# Fitting a nanobody to a charged helical surface

How could a binder grip a surface where acidic and basic side chains crowded around a few hydrophobic ones? Burying the oily groups would pay, but any charge stripped of water would need a partner. That was the problem posed by this site on a gammaproteobacterial regulator of ribonuclease activity B domain-containing protein.

The target: MDFPKTDDGEILREMHQAGINLSATHNIDFFINFGKKKDAEKMQAEVESNGTEGRFALDENETHDGWVLCCTIAMIPRHDDIIEVERAFDKVAATHQGESDGWGMLQPEG

The starting nanobody: QVQLQQSGGGLVQAGGSLRLSCAASGRTGSIRSVGWFRQAPGKEREFVGGIYLRINVITYADSVRGRFTISRDDAKATVYLQMNSLKPEDTAVYYCATNPGRYRDIDSLDYDIWGQGTQVTVSS

A model of the two together, with the target as the first chain:
């Protein structure tokens, strides 16, 4: 299967090469960074009040001062769907001084 | 194979409200997003707001944020634009648009399918 030559497409190719079934539903995490907790809380409130799909969690950034809003969506990770979610969250985040910061599959760490 | 039929426009005094409808027909399951645009006489078509249907994310242009609300009725394959606190500068022909099966930036004018347009006139 061919993958688009984009950063998101590269991630999908690596997942495929690692044996992940890209035709199945997976829990996909989308990350949004904020400098201030209140801005992240405003975005979370807005998207939850609109009924945005997914489960939101807000955590302090482990490596820098700041905050990460994570949206976990159960989805088949198609390239166009990933881009759509990233762009949608980036547009909302921009109104709250936040910035979309990629996506991935959450894996337990030892 | 997707068509958009608009309704709900009209004449209203400043401060009033109108609700526009954008009803989809055909292969409506292929619709990923709906954008609302408007065009005042002598001006370029501009983004008003839009909805990403799969994840139910809604975004608005700054000029209408807080006054306009986008909603949906999936059973009727219809997206609504509720316009409150209308101002004379909201006077325009309003359009809904979509790209079936294909992602485009929601605020881009690069849409394949457009509704026919509906006039909204806000008097002082």

Every structure and binding outcome here was computed, and none was measured. Numbering ran sequentially along each chain, not by an antibody scheme.

At the outset, the binder's CDR2 lay against the target's Gly51–Glu53 loop and the helix carrying Ala88, while CDR1 and CDR3 reached that helix's charges. Each step made swaps in the template, the best design so far, and was compared with it.

## 1. V57Y

The binder's Val57, in CDR2, rested on the target's Thr52, Ala88 and Phe89. With tyrosine there, predicted binding turned sharply downward. No reliable pose emerged, perhaps because the ring was too large for the space.

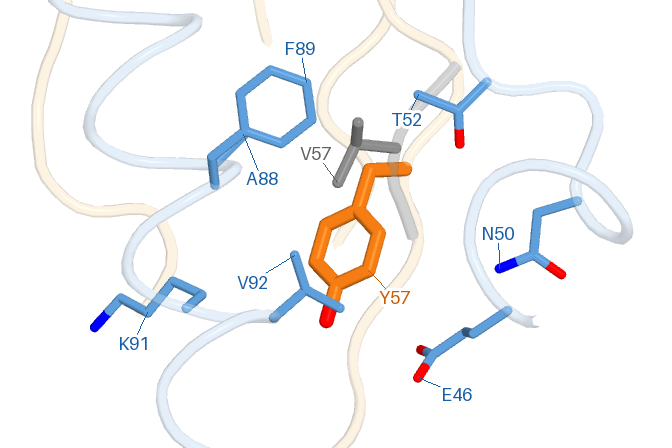
V57Y, with the old side chain gray, the new one orange, and target residues including Thr52, Ala88 and Phe89 blue. Dashes in these pictures mark polar contacts in a single prediction; the discussion ignores those that don't recur across predictions.

## 2. Y52F

Tyr52 of CDR2 lay against the target's Glu84 and Ala88. The phenylalanine variant was predicted to bind about as tightly as the template, which stayed. The ring kept Ala88 but lost Glu84, and the binder's framework Arg65 gained a salt bridge to target Glu46. The hydroxyl seemed dispensable.

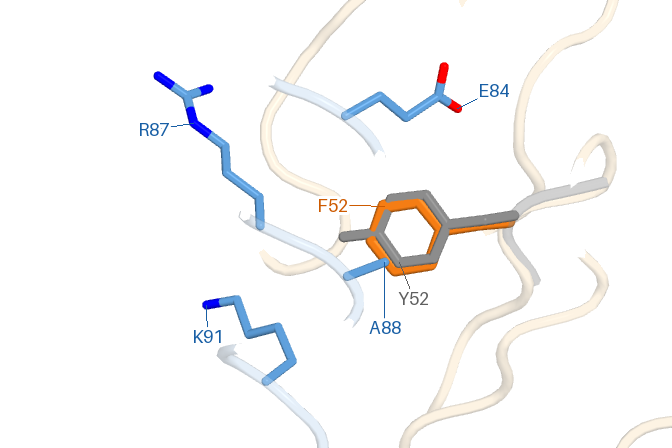
Y52F beside target Glu84, Arg87, Ala88 and Lys91.

## 3. I106L

Ile106, in CDR3, only grazed the target's Lys91. With leucine, modelled affinity diminished. Leucine grazed the same lysine, while binder Asp105 gained contact with it and binder Arg65 paired with target Glu46. These contacts did not explain the loss.

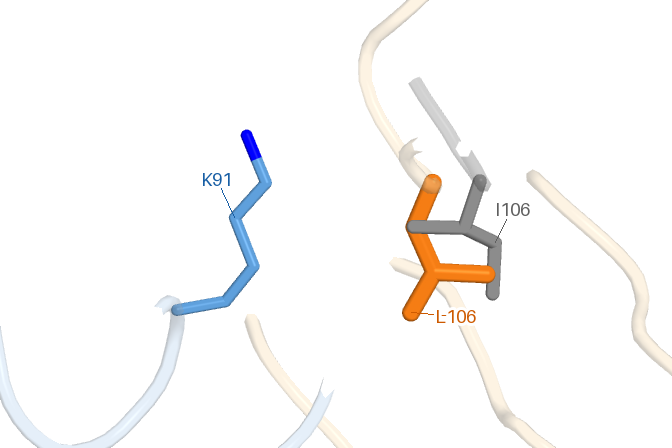
I106L beside target Lys91.

## 4. I58Q

Ile58 of CDR2 brushed the target's Glu46, Asn50 and Val92. A glutamine version was expected merely to match the template, and was not kept. Gln58 hydrogen-bonded to target Asn50, and binder Ile55 reached target Phe89. The new bond may only have replaced one to water.

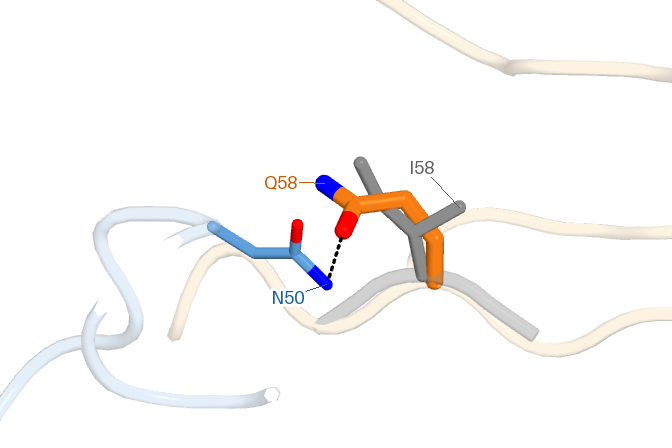
I58Q beside target Asn50.

## 5. N56F

The binder's Asn56, in CDR2, hydrogen-bonded to the backbone of target Asn50 and Gly51, leaned on Gly51, and bonded through its own backbone to Thr52. The forecast for phenylalanine was much worse binding. The model found no dependable pose, plausibly because a bulky ring could not supply the amide's hydrogen bonds.

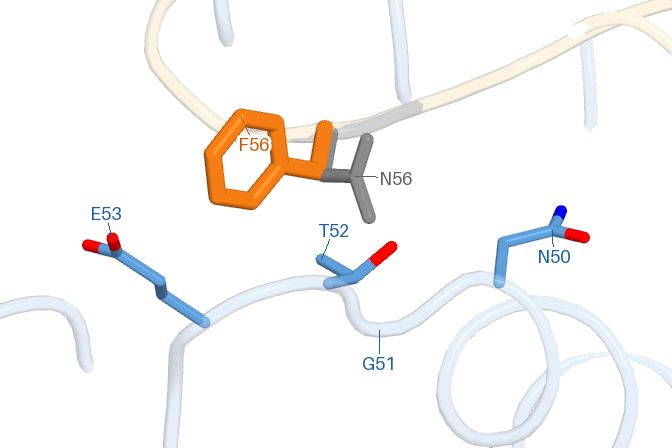
N56F beside target Asn50, Gly51, Thr52 and Glu53.

## 6. N56Q

The same asparagine, tied to the target's loop backbone, was lengthened to glutamine. Predicted binding moved upward, and this became the template. Gln56 kept the bonds to target Asn50 and Thr52, lost the one to Gly51, and nestled against both Gly51 and Thr52. The extra methylene probably improved packing while preserving the amide. Binder Arg65 also paired with target Glu46, though it had done so in unimproved variants too.

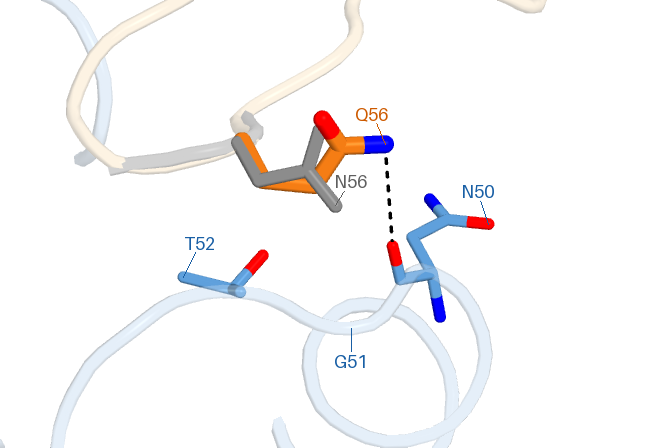
N56Q beside target Asn50, Gly51 and Thr52.

## 7. Y52N

The binder's Tyr52, still covering target Glu84 and Ala88, became asparagine. This variant was predicted to bind far less tightly than the template. It had no credible pose. Since phenylalanine had been tolerated, the ring's broad surface was probably what mattered.

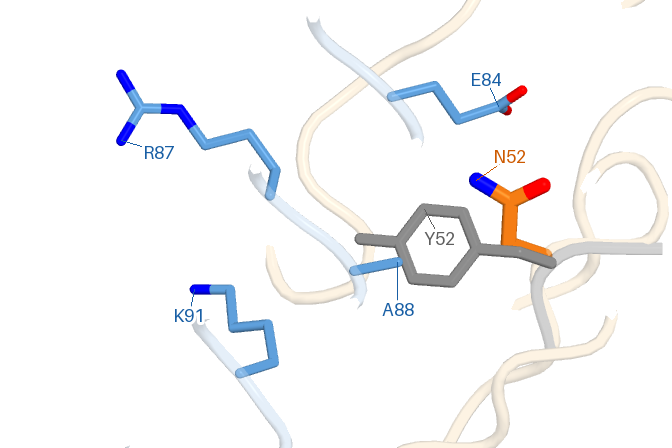
Y52N, laid onto the template's pose, beside target Glu84, Arg87, Ala88 and Lys91.

## 8. D107S

Asp107 of CDR3 formed a salt bridge with the target's Lys91. With serine, computed affinity fell. Ser107 hydrogen-bonded to that lysine, which also gained a salt bridge from binder Asp105 and contact with Ile106. Binder Arg54 paired with target Asp81, but Tyr52 left target Glu84 and Tyr103 left target Arg87. The rearrangement apparently could not replace the original ion pair.

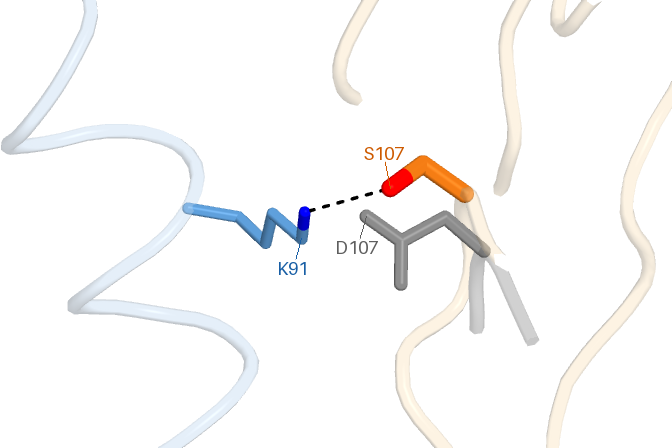
D107S beside target Lys91.

## 9. R54N

Arg54, in CDR2, made a salt bridge to the target's Glu53. An asparagine there was expected to leave the binder level with the template, which was retained. Asn54 only skimmed target Glu84. The lost bridge was evidently worth little, perhaps because water competed for it.

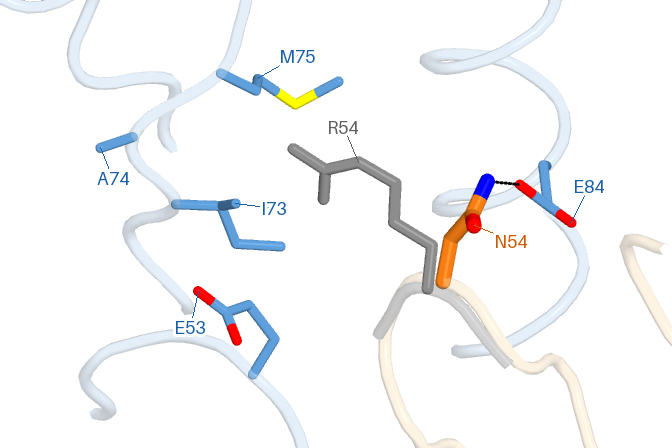
R54N amid target Glu53, Ile73, Ala74, Met75 and Glu84.

## 10. V57W

In this template, the binder's Val57 sat on target Ala88 and Phe89. For tryptophan, the prediction was worse binding. Trp57 additionally reached target Val47 and Thr52, but the pose shifted. Binder Ile55 and Gln56 lost their hydrogen bonds to the backbone of target Glu53 and Asn50, and Tyr52 left Ala88. Binder Arg54 met target Asp81 and the like-charged Arg78. As with tyrosine, bulk seemed to unseat CDR2, although the larger ring did less harm.

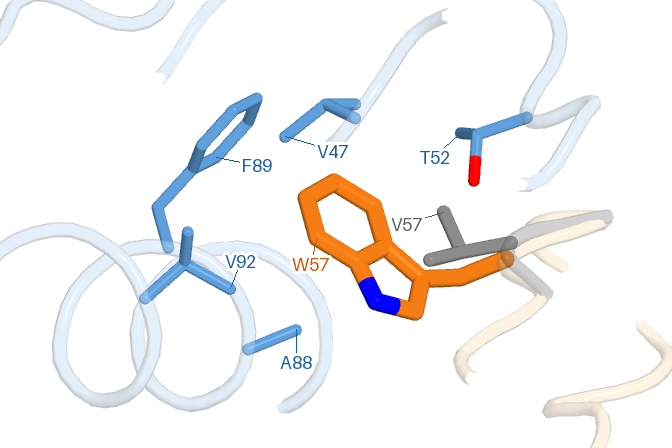
V57W, with the old binder laid onto the new pose, beside target Val47, Thr52, Ala88, Phe89 and Val92.

## 11. D107Q

The binder's Asp107, the partner of target Lys91, became glutamine. Predicted binding headed steeply downward. Gln107 merely leaned on the lysine, and binder Asp105 again formed a salt bridge to it. Together with the serine result, this suggested that position 107 itself needed the charge.

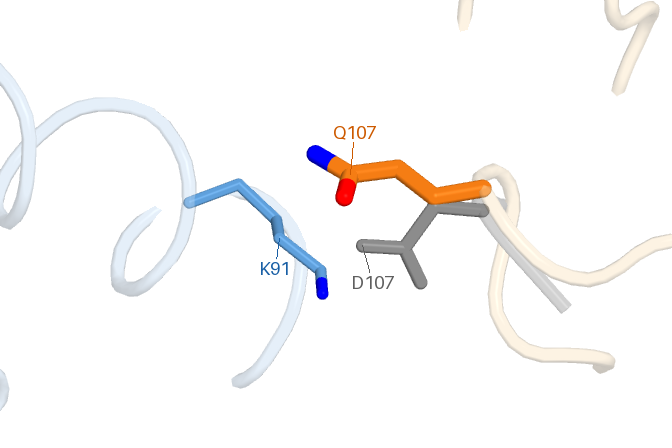
D107Q beside target Lys91.

## 12. T59Q+D107N

Thr59 of CDR2 lightly touched target Lys91, the residue paired with binder Asp107. The double variant was predicted to bind much more weakly than the template. No trustworthy pose was found. Losing the charge was a plausible cause, but neither swap was tested alone.

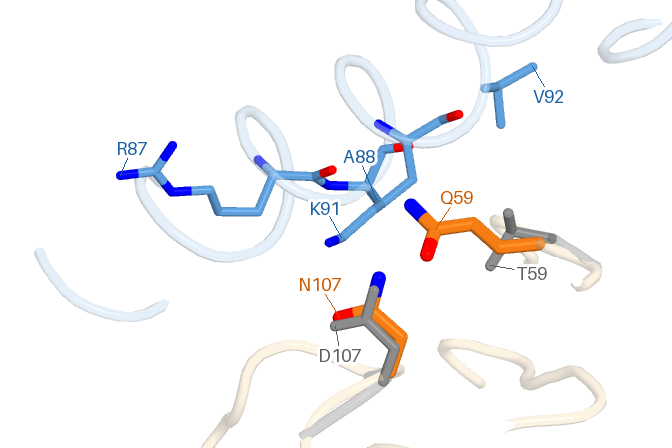
T59Q+D107N, laid onto the template's pose, beside target Arg87, Ala88, Lys91 and Val92.

## 13. I55L+D107Y

Ile55 of CDR2 shared a backbone-to-backbone hydrogen bond with target Glu53 and rested on Val85, while binder Asp107 held target Lys91. With both replaced, modelled affinity dropped greatly. The pose was left uncertain. The missing carboxylate could have sufficed, so leucine's own effect remained unknown.

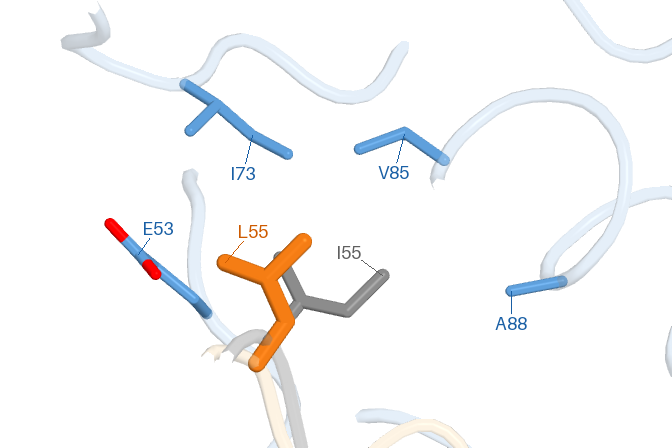
I55L, with the variant laid onto the template's pose, beside target Glu53, Ile73, Val85 and Ala88.

## 14. D105R

Asp105, in CDR3, made glancing contact with the target's Arg87. With arginine there, the template was expected to remain by far the better binder. The variant never settled into a convincing pose, possibly because target Arg87 and Lys91 repelled the new positive charge.

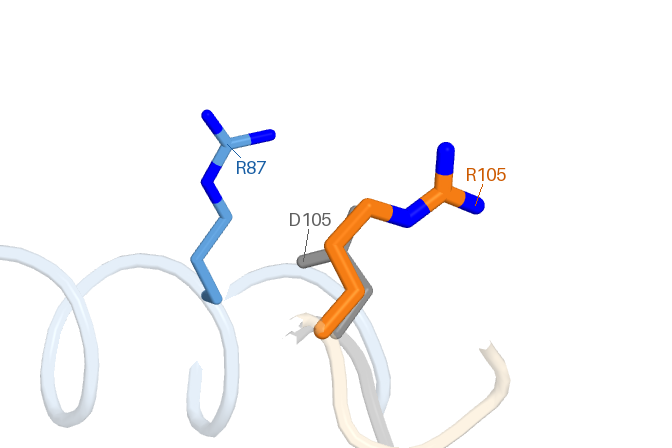
D105R beside target Arg87.

## 15. Y103E

Tyr103 of CDR3 lay across the target's Ile83, Glu84 and Arg87. Glutamate brought a prediction of better binding, and the variant became the template. Its backbone hydrogen-bonded to target Arg87, but its charge sat near target Glu84, which binder Tyr52 no longer touched. The new bond may have helped, though these contacts did not fully explain the gain.

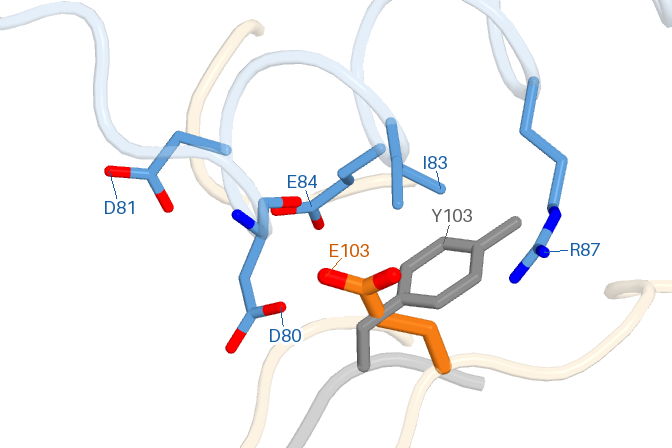
Y103E beside target Asp80, Asp81, Ile83, Glu84 and Arg87.

## 16. R32H+Y111A

Arg32 of CDR1 formed salt bridges with target Asp81 and Glu84 and pressed against the latter, while Tyr111 of CDR3 had no lasting target contact. Predicted binding swung strongly upward, and both swaps entered the template. His32 only brushed Glu84, and Ala111 made no stable contact. Binder Tyr52 gained target Arg87 and Lys91, Thr59 settled onto Lys91, and Glu103 no longer crowded Glu84. The loops may have reseated more comfortably, but neither swap could be credited alone.

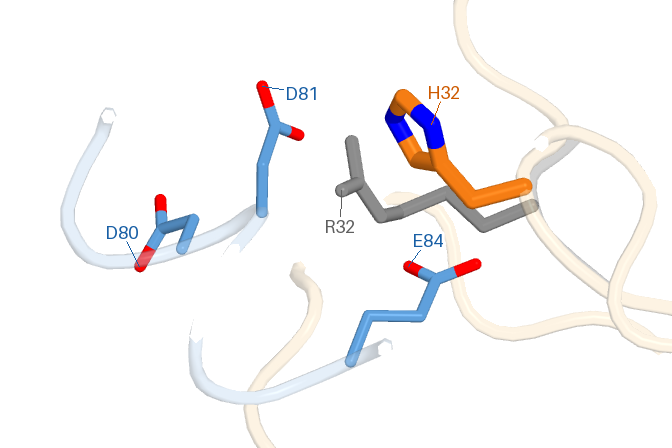
R32H beside target Asp80, Asp81 and Glu84.

## What the target wanted

The best design carried R32H+N56Q+Y103E+Y111A. It was predicted to bind far better than the starting nanobody, with a confidently modelled interface.

Its sequence: QVQLQQSGGGLVQAGGSLRLSCAASGRTGSIHSVGWFRQAPGKEREFVGGIYLRIQVITYADSVRGRFTISRDDAKATVYLQMNSLKPEDTAVYYCATNPGRERDIDSLDADIWGQGTQVTVSS

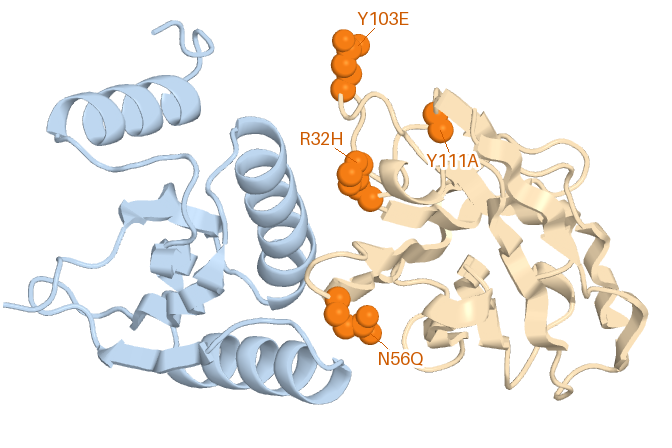
The whole final complex, with the target pale blue, the binder pale orange, and side chains that differed from the start as orange spheres.

In CDR2, the predictions favored an aromatic ring at 52 over the target's Ala88, an amide at 56 against its loop backbone, preferably glutamine, and a compact hydrophobe at 57 on its Ala88 and Phe89. Binder Ile55 added a backbone bond to target Glu53 and covered Val85 and Phe89. Positions 54 and 58 tolerated the neutral polar swaps tried.

In CDR3, they favored aspartates at 105 and 107 facing the target's Arg87 and Lys91, glutamate over tyrosine at 103, and isoleucine over leucine at 106. His32 in CDR1 and Ala111 were favored as a pair. In the final model, binder Arg102 paired with target Asp81 and Glu84, and Arg65 with Glu46, though neither arginine was varied.

The predictions argued against rings at binder positions 56 and 57, a small polar residue at 52, a positive charge at 105, and any of the neutral replacements tried for Asp107.